# Reviewing a helical minibinder against YciE

The binder covers a mostly helical surface of YciE, a ferritin-like metal-binding protein from Hyphomicrobiales. Alanines, larger aliphatic side chains and aromatic rings lie among polar groups there, with a loop along the edge.

Target sequence: MTPSDQALSLFTTGLKNAHAMEKQALSILKPQASRIESYPDMKARIEQHISETEQQIQRLETIFDQVDESHSGFKDMILSVGGAMAALSHAAAGDEVLKDTFANYAFEHYEIAAYKSLIQIGDRLALGDASALLRQTLDEEERMAQWIDEHIGLVTDQYLVLQKADQQAKR

Starting binder, 66 residues: NKAAKLQNIVFLLHMAAIFLLFALSVDDEGGAREKLIEAAEAALREARRIQEEIEDEDDDDDDDDD

Structure prediction before any mutation:
Amino acid sequence: MTPSDQALSLFTTGLKNAHAMEKQALSILKPQASRIESYPDMKARIEQHISETEQQIQRLETIFDQVDESHSGFKDMILSVGGAMAALSHAAAGDEVLKDTFANYAFEHYEIAAYKSLIQIGDRLALGDASALLRQTLDEEERMAQWIDEHIGLVTDQYLVLQKADQQAKR
Amino acid sequence: NKAAKLQNIVFLLHMAAIFLLFALSVDDEGGAREKLIEAAEAALREARRIQEEIEDEDDDDDDDDD
């Protein structure tokens, strides 16, 4: 396998994983947002990020079409079910805002790493239009990660206040 | 190719960790915790299967030095 074929294979695998990852993010975030009662700023930010994630899926599917124009059959291969993708179906969402904040923080940082890697490969493959779409997604993930970073302390304090007052602290 | 397989393993290990973190967060209504644990276990099984493929490829390469 040539170095160019290896780079394309890695890019293909990463895009397939990113698409599955964003689909999972929606299945996680939507129930979280609907259940939050005592953390209105977190609820609003998650609702904003759900909209961003829907656009991120759209961008990935645009990239699939762009790459398929130059590599016939790419779209059929990348959207096929199998292997790692099959193992990720049917996840339920968390129900405790403080613990969910930790899990969401970790998820966002994995996404940042994944998109940085994909952008680097896309640039090396001279897929500038694909890399530009991925950079837009990376910027959104970095802003979400930064927002969570800045609010973990506030969520923790709110949890402790609500627990002391015997109010709804869980969600 | 080996690099893509390793990328899949890293992805599956990350998702397994995420599913277990959410399992700590759910009320066990309708089996939600069990579903998250099962998803994590499925991800780990697939990661192990891919690791075995890599090991089989390394063994074949050692045998072909002639």
């Amino acid at each position: 396998m040539t170095p160019s074929d290896q780079a394309l294979s890695l890019f293909t695998t990463g895009l397939k994983n990113a698409h599955a990852m964003e689909k999972q993010a929606l299945s996680i975030l939507k129930p979280q947002a609907s259940r939050i009662e005592s953390y209105p700023d977190m609820k609003a930010r998650i609702e904003q990020h759900i909209s961003e994630t829907e656009q991120q899926i759209q961008r990935l599917e645009t990239i699939f079409d762009q790459v398929d124009e130059s590599h016939s059959g790419f779209k059929d291969m990348i959207l096929s079910v199998g292997g790692a993708m099959a193992a990720l179906s049917h996840a339920a969402a968390g129900d405790e805002v403080l613990k969910d904040t930790f899990a969401n923080y970790a998820f966002e940082h994995y996404e940042i790493a994944a998109y940085k890697s994909l952008i680097q490969i896309g640039d090396r493959l001279a897929l500038g239009d694909a890399s530009a779409l991925l950079r837009q997604t990376l910027d959104e993930e970095e802003r979400m990660a930064q927002w969570i970073d800045e609010h973990i302390g506030l969520v923790t304090d709110q949890y402790l206040v609500l627990q002391k007052a015997d109010q709804q602290a869980k969600r | 190719n080996k690099a893509a397989k390793l990328q899949n393993i890293v992805f599956l290990l990350h998702m397994a960790a995420i599913f277990l973190l959410f399992a700590l967060s759910v009320d066990d209504e309708g089996g939600a915790r069990e579903k998250l644990i099962e998803a994590a276990e499925a991800a780990l099984r697939e990661a192990r299967r891919i690791q075995e493929e890599i090991e089989d490829e390394d063994d074949d390469d050692d045998d072909d030095d002639d």

All structures and outcomes here are computed rather than measured, and they may be mistaken. Each variant is made from and compared with the working design, the best one so far.

## I9V and F22Y

In the binder's first helix, Ile9 has no steady target contact, while Phe22 rests against target Ile28, Asp100 and Ala103. Placed in the starting design, these swaps shift predicted binding favorably, and both are kept.

The binder repositions, and Tyr22 meets target Ile28, Ala103 and Phe107 while hydrogen-bonding to Asn104. Val9 makes no steady contact, so the added hydroxyl is the likelier cause, though it is not tested alone.

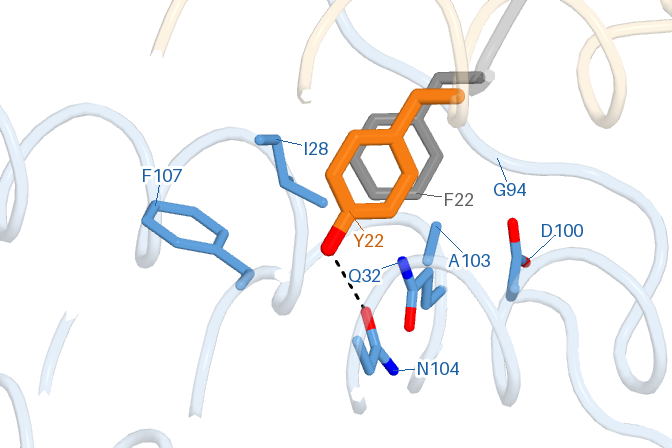
F22Y near target Ile28, Ala103, Asn104 and Phe107, with the old side chain gray, the new one orange and target residues blue. Only one of the repeated predictions is pictured each time, with dashes for its possible hydrogen bonds; some don't hold up in repeat predictions, and the text doesn't count them.

## L21H and Y22F

Binder Leu21 touches target Ala103, and Tyr22 bonds to target Asn104. Carrying both swaps, the binder is predicted to bind worse than the working design, which stands.

His21 bonds to the backbone of target Lys99, but Phe22 loses target Asn104 and Phe107. Removing the hydroxyl probably hurts, although histidine may share the blame.

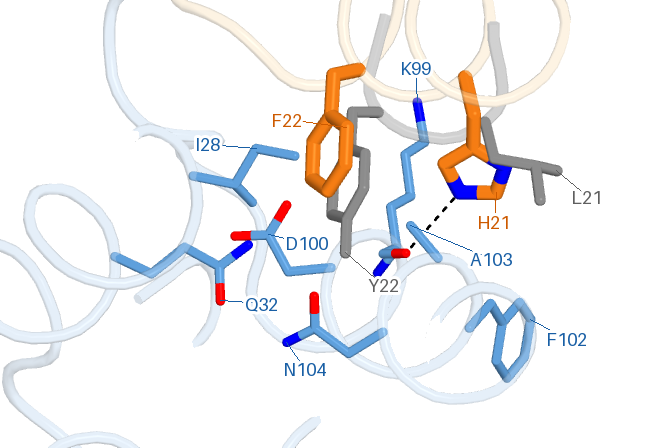
Y22F and L21H beside target Ile28, Lys99, Ala103 and Asn104.

## Q7L, N8D and H14F

Along the first helix, Gln7 touches target Leu10, Asn8 meets target Asn17, Leu79 and Val81, and His14 leans on target Tyr110. These swaps make for a better predicted binder, and all three carry forward.

Leu7 adds target Thr13, Phe14 adds target Phe107, and Asp8 retains only the hydrogen bond to target Asn17. Wider nonpolar coverage plausibly explains the shared gain.

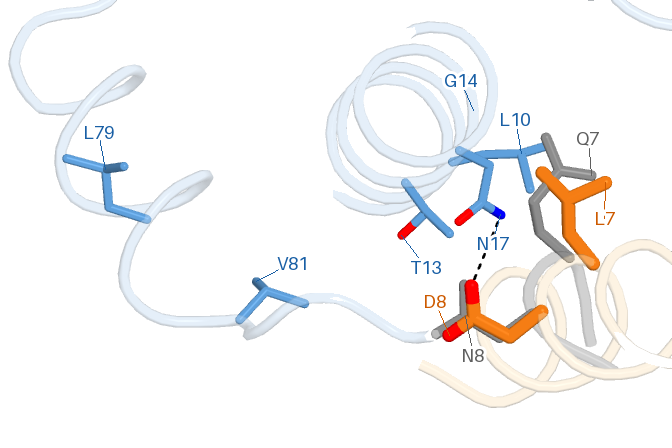
Q7L and N8D near target Leu10, Thr13 and Asn17.

## F11K and D27P

Binder Phe11 lies over target Asn17, Ala20 and Met21, while Asp27 in the binder's loop has no steady partner. One would expect this variant to bind about as tightly as the working design, and it is not adopted.

In a shifted pose, Lys11 still reaches target Asn17 and Met21, and Pro27 finds target Leu88. Lysine's long hydrocarbon stem may partly stand in for the ring.

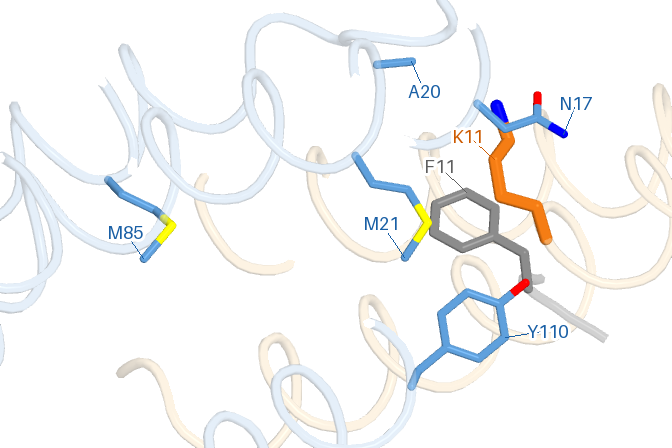
F11K beside target Asn17, Ala20 and Met21.

## N1T and A4Y

At the binder's amino end, Asn1 grazes target Gln6 and Ser9, and Ala4 sits against target Thr13. The pair pushes predicted binding downward and is dropped.

Thr1 has no steady contact, and Tyr4 meets target Ser9 and Leu10 as the binder moves. The ring may be too bulky for alanine's place.

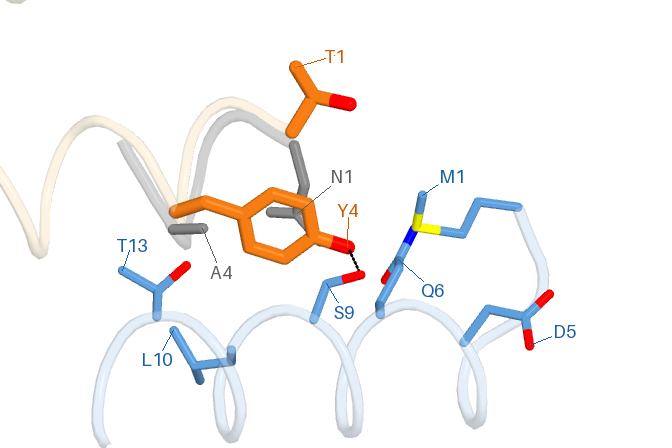
A4Y and N1T near target Gln6, Ser9, Leu10 and Thr13.

## L7N and I18Y

Binder Leu7 covers target Leu10 and Thr13, while Ile18, further along the helix, touches target Ala103 and Phe107. In the working design, these swaps shift predicted binding sharply for the worse, and neither stays.

The variant cannot be placed reliably, so no contacts explain the loss. Crowding at binder position 18 and lost nonpolar surface at 7 are both possible.

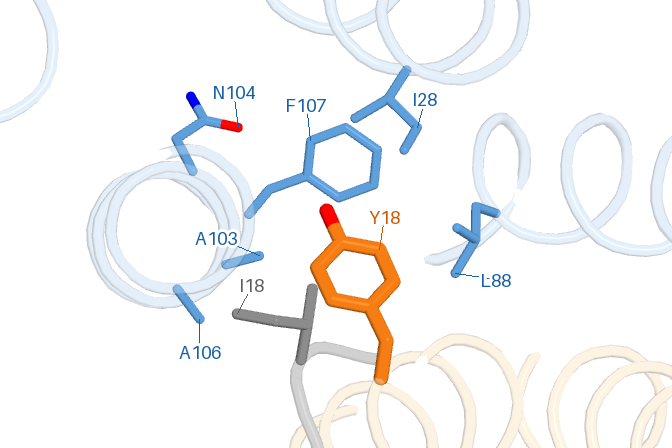
I18Y with target Ala103, Ala106 and Phe107.

## I18V, A42L and A43G

Binder Ile18 spans target Ala103 and Phe107, whereas Ala42 and Ala43 in the binder's second helix have no steady partners. With these swaps, modelled binding is worse, and the working design stands.

Val18 loses target Ala103, while Leu42 gains target Ala87. Valine may be too short, and glycine may also weaken the helix.

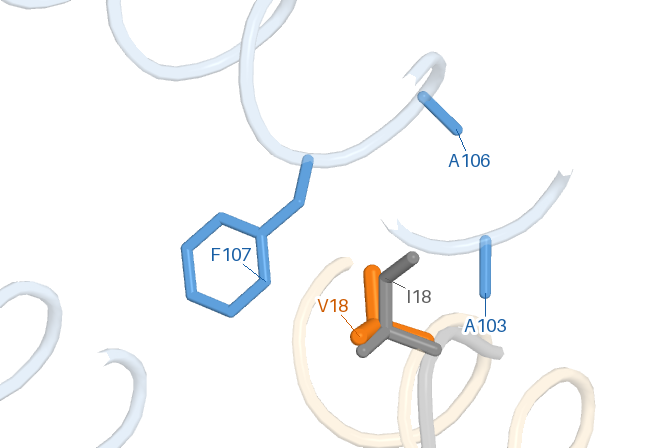
I18V beside target Ala103, Ala106 and Phe107.

## D8S and F19Y

Binder Asp8 hydrogen-bonds to target Asn17, and Phe19 rests on target Gln24. The swaps make for an essentially unchanged binder in the prediction and are set aside.

Ser8 only brushes the target, while Tyr19 bonds to target Gln24 and touches Leu88 and Ala91. The gain at one position may offset the loss at the other.

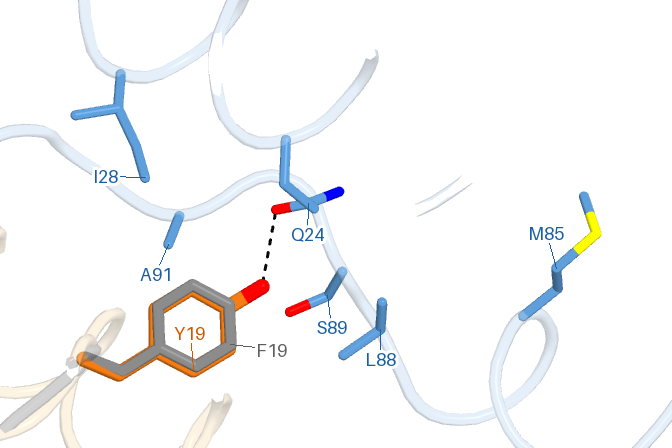
F19Y near target Gln24, Leu88 and Ala91.

## F11Y and Y22S

Binder Phe11 covers target Asn17, Ala20 and Met21, and Tyr22 engages target Ile28, Ala103 and Asn104. One would expect this variant to bind far more weakly, so it is discarded.

The pose changes, with Tyr11 trading target Ala20 for Met85. Ser22 loses all three partners and only grazes target Gly94, suggesting that a hydroxyl is of little use without the ring's reach.

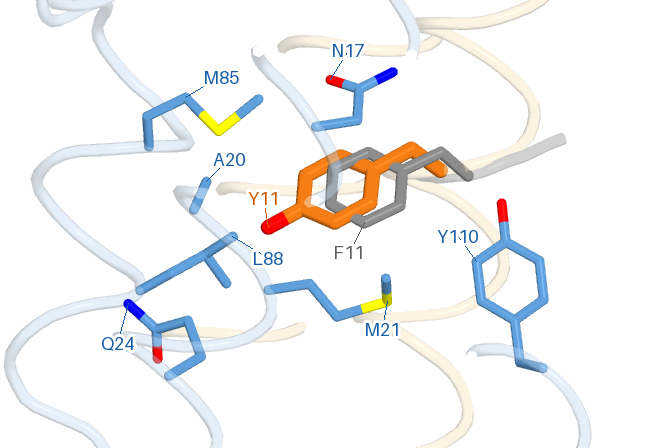
F11Y among target Asn17, Ala20, Met21 and Met85.

## L24Y and S25A

At the end of the first helix, the backbone of binder Leu24 bonds to target Lys99. Binder Ser25 touches that lysine and bonds to target Asp100 and the Glu96 backbone. The swaps push predicted binding upward, and both join the working design.

Tyr24 keeps the backbone bond, and Ala25 keeps only the lysine contact. The contacts do not explain the gain, though alanine's preference for helices could contribute.

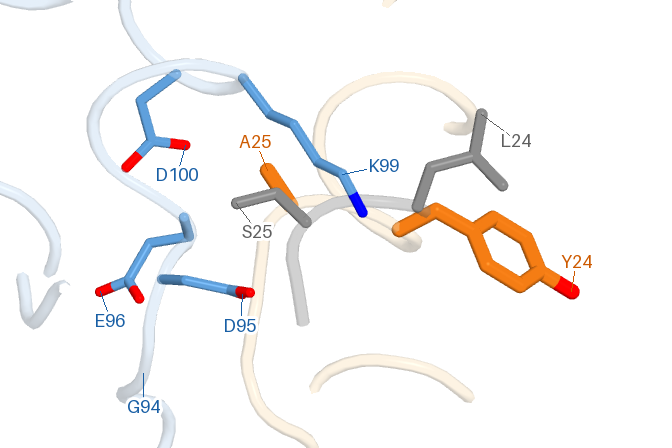
S25A and L24Y near target Glu96, Lys99 and Asp100.

## V10L and Y22M

Binder Val10 skims target Tyr110, while Tyr22 fits against target Ile28, Ala103 and Phe107 and bonds to Asn104. Placed in the working design, the swaps cause a large unfavorable shift in predicted binding and are dropped.

Leu10 now rests on target Tyr110, but Met22 retains only target Ile28. A flexible nonpolar chain apparently cannot replace the ring and its hydrogen bond.

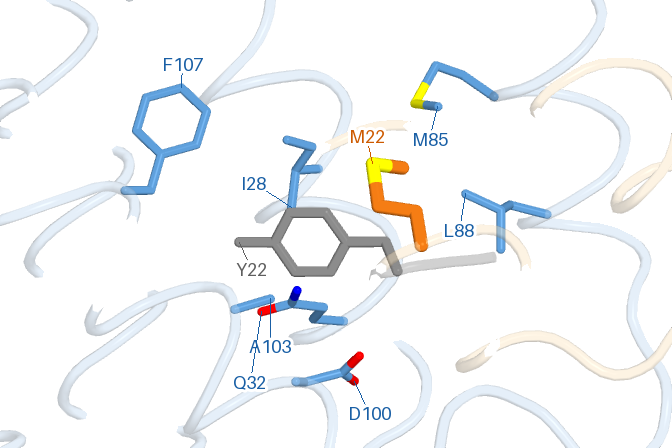
Y22M beside target Ile28, Ala103 and Phe107.

## F11V and F19W

Binder Phe11 touches target Asn17, Ala20 and Met21, and Phe19 touches target Gln24, Ile28 and Ala84. Carrying this pair, the binder is computed to bind worse, so both phenylalanines stay.

Val11 exchanges target Ala20 for Tyr110, and Trp19 exchanges target Ile28 and Ala84 for Val81. Either change in shape could spoil the fit.

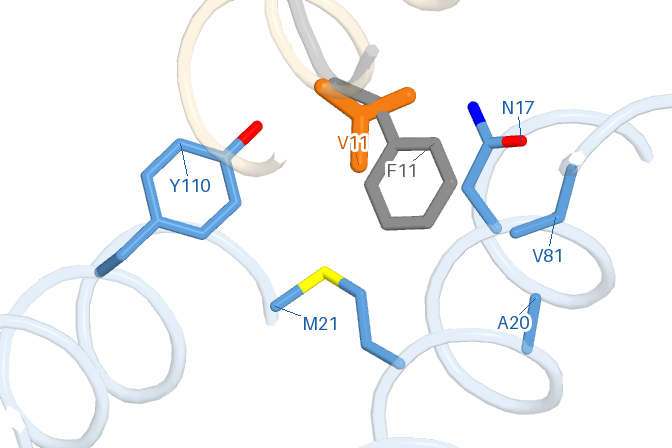
F11V near target Asn17, Ala20, Met21 and Tyr110.

## Y22T and A32M

Binder Tyr22 contacts target Ile28, Ala103, Asn104 and Phe107, while Ala32 in the second helix has no steady partner. These swaps make for a much worse predicted binder, and neither is kept.

The binder shifts, and both new side chains make only glancing contact. Threonine is probably too short, and a new salt bridge from binder Asp27 to target Arg35 does not rescue the variant.

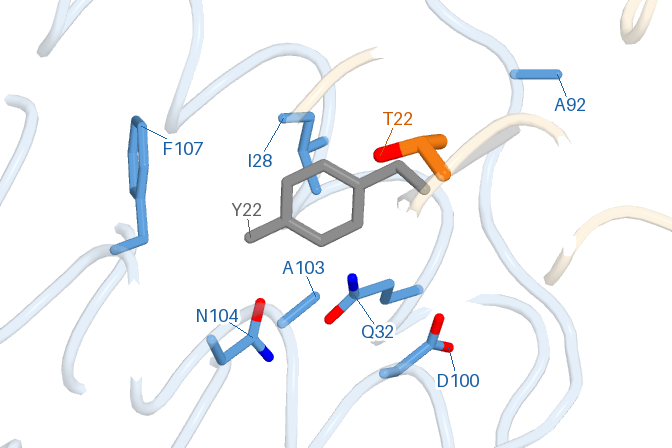
Y22T with target Ile28, Ala92, Asn104 and Phe107.

## E29D and G30S

In the binder's connecting loop, Glu29 brushes target Ala92 and Gly30 has no lasting contact. One would expect about the same binding from this variant, and the working design stands.

Neither new residue engages the target steadily, which probably explains the tolerance.

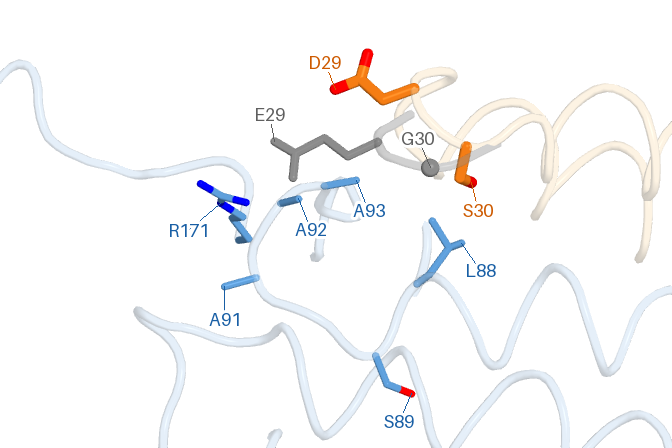
E29D and G30S near target Ala91, Ala92 and Ala93.

## Y22N and A25H

Binder Tyr22 occupies its site around target Ile28 and Asn104, and Ala25 touches target Lys99. The pair pushes predicted binding steeply downward and is discarded.

In the altered pose, Asn22 moves to target Met85 and Leu88, while His25 bonds to target Asp100 and the Gly94 backbone. Binder Ile18 and Leu21 both lose target Ala103, suggesting that the tyrosine helps seat its neighbors.

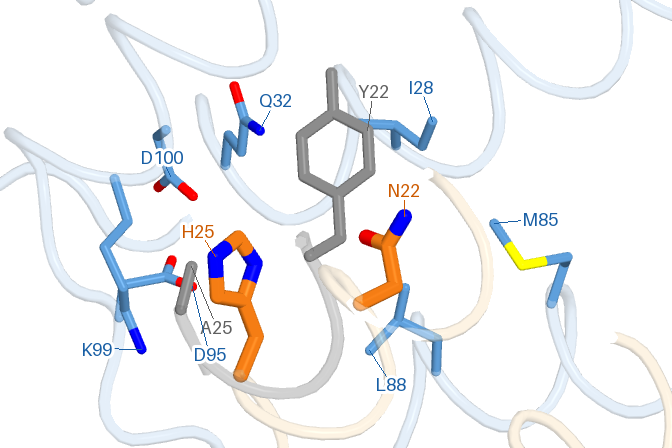
Y22N and A25H with target Ile28, Met85, Leu88, Lys99 and Asp100.

## L7F and D27K

Binder Leu7 lies on target Leu10 and Thr13, and Asp27 meets target loop residues Ala93 and Gly94. Added to the working design, these swaps shift predicted binding unfavorably and are not kept.

As the pose moves, Phe7 trades target Thr13 for Gly14. Lys27 touches target Asp95 but also approaches Arg171. Extra bulk, charge repulsion or both may be responsible.

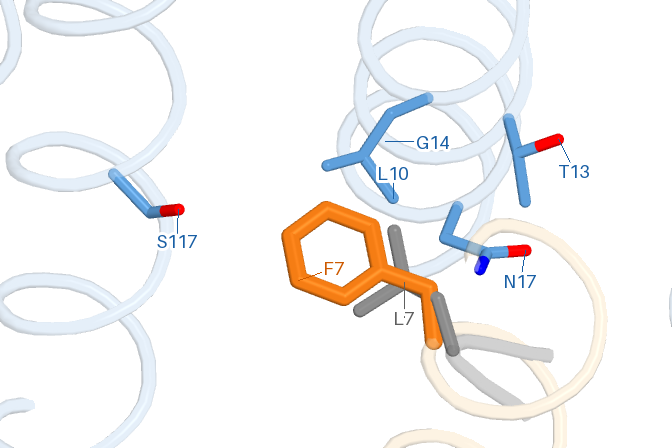
L7F beside target Leu10, Thr13 and Gly14.

## The resulting design and what the predictions favor

The best design is the one reached with L24Y and S25A, which also carries Q7L, N8D, I9V, H14F and F22Y. It is predicted to bind far better than the start, with a confidently modelled interface.

Final sequence: NKAAKLLDVVFLLFMAAIFLLYAYAVDDEGGAREKLIEAAEAALREARRIQEEIEDEDDDDDDDDD

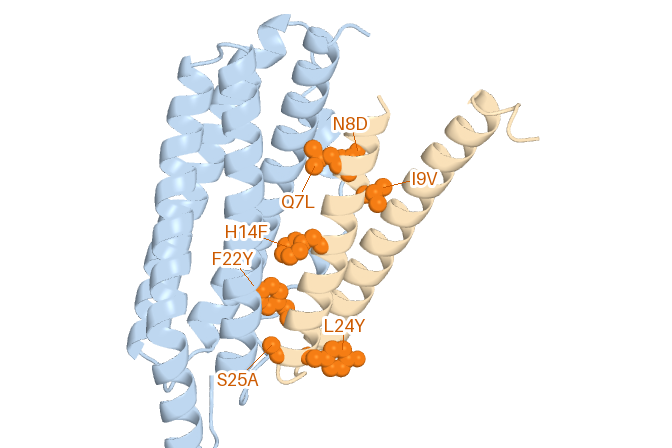
The final complex, with the target pale blue, the binder pale orange and side chains that differ from the start as orange spheres.

The predictions favor one largely nonpolar helix face carrying the interface, with the second helix adding contacts at target Ala84 and Ala87. Because swaps come in groups, preferences at single positions are inferences.

The clearest preference is tyrosine at binder position 22, where it covers target Ile28, Ala103 and Phe107 and bonds to Asn104. Every variant replacing it fares worse, and far worse when the ring goes. Nearby, the favored binder has isoleucine at 18 and phenylalanine at 14 against target Ala103, Phe107 and Tyr110. It has a small residue at 4 and leucine at 7 over target Thr13, and it ends the helix with Tyr24 and Ala25. Phenylalanine suits binder positions 11 and 19, although variants with Lys11 or Tyr19 hold level.

The predictions argue against large rings at binder positions 4, 7 and 18, shortening Ile18, and possibly positive charge at 27. Above all, they disfavor giving up Tyr22, for which none of the contacts gained elsewhere compensates.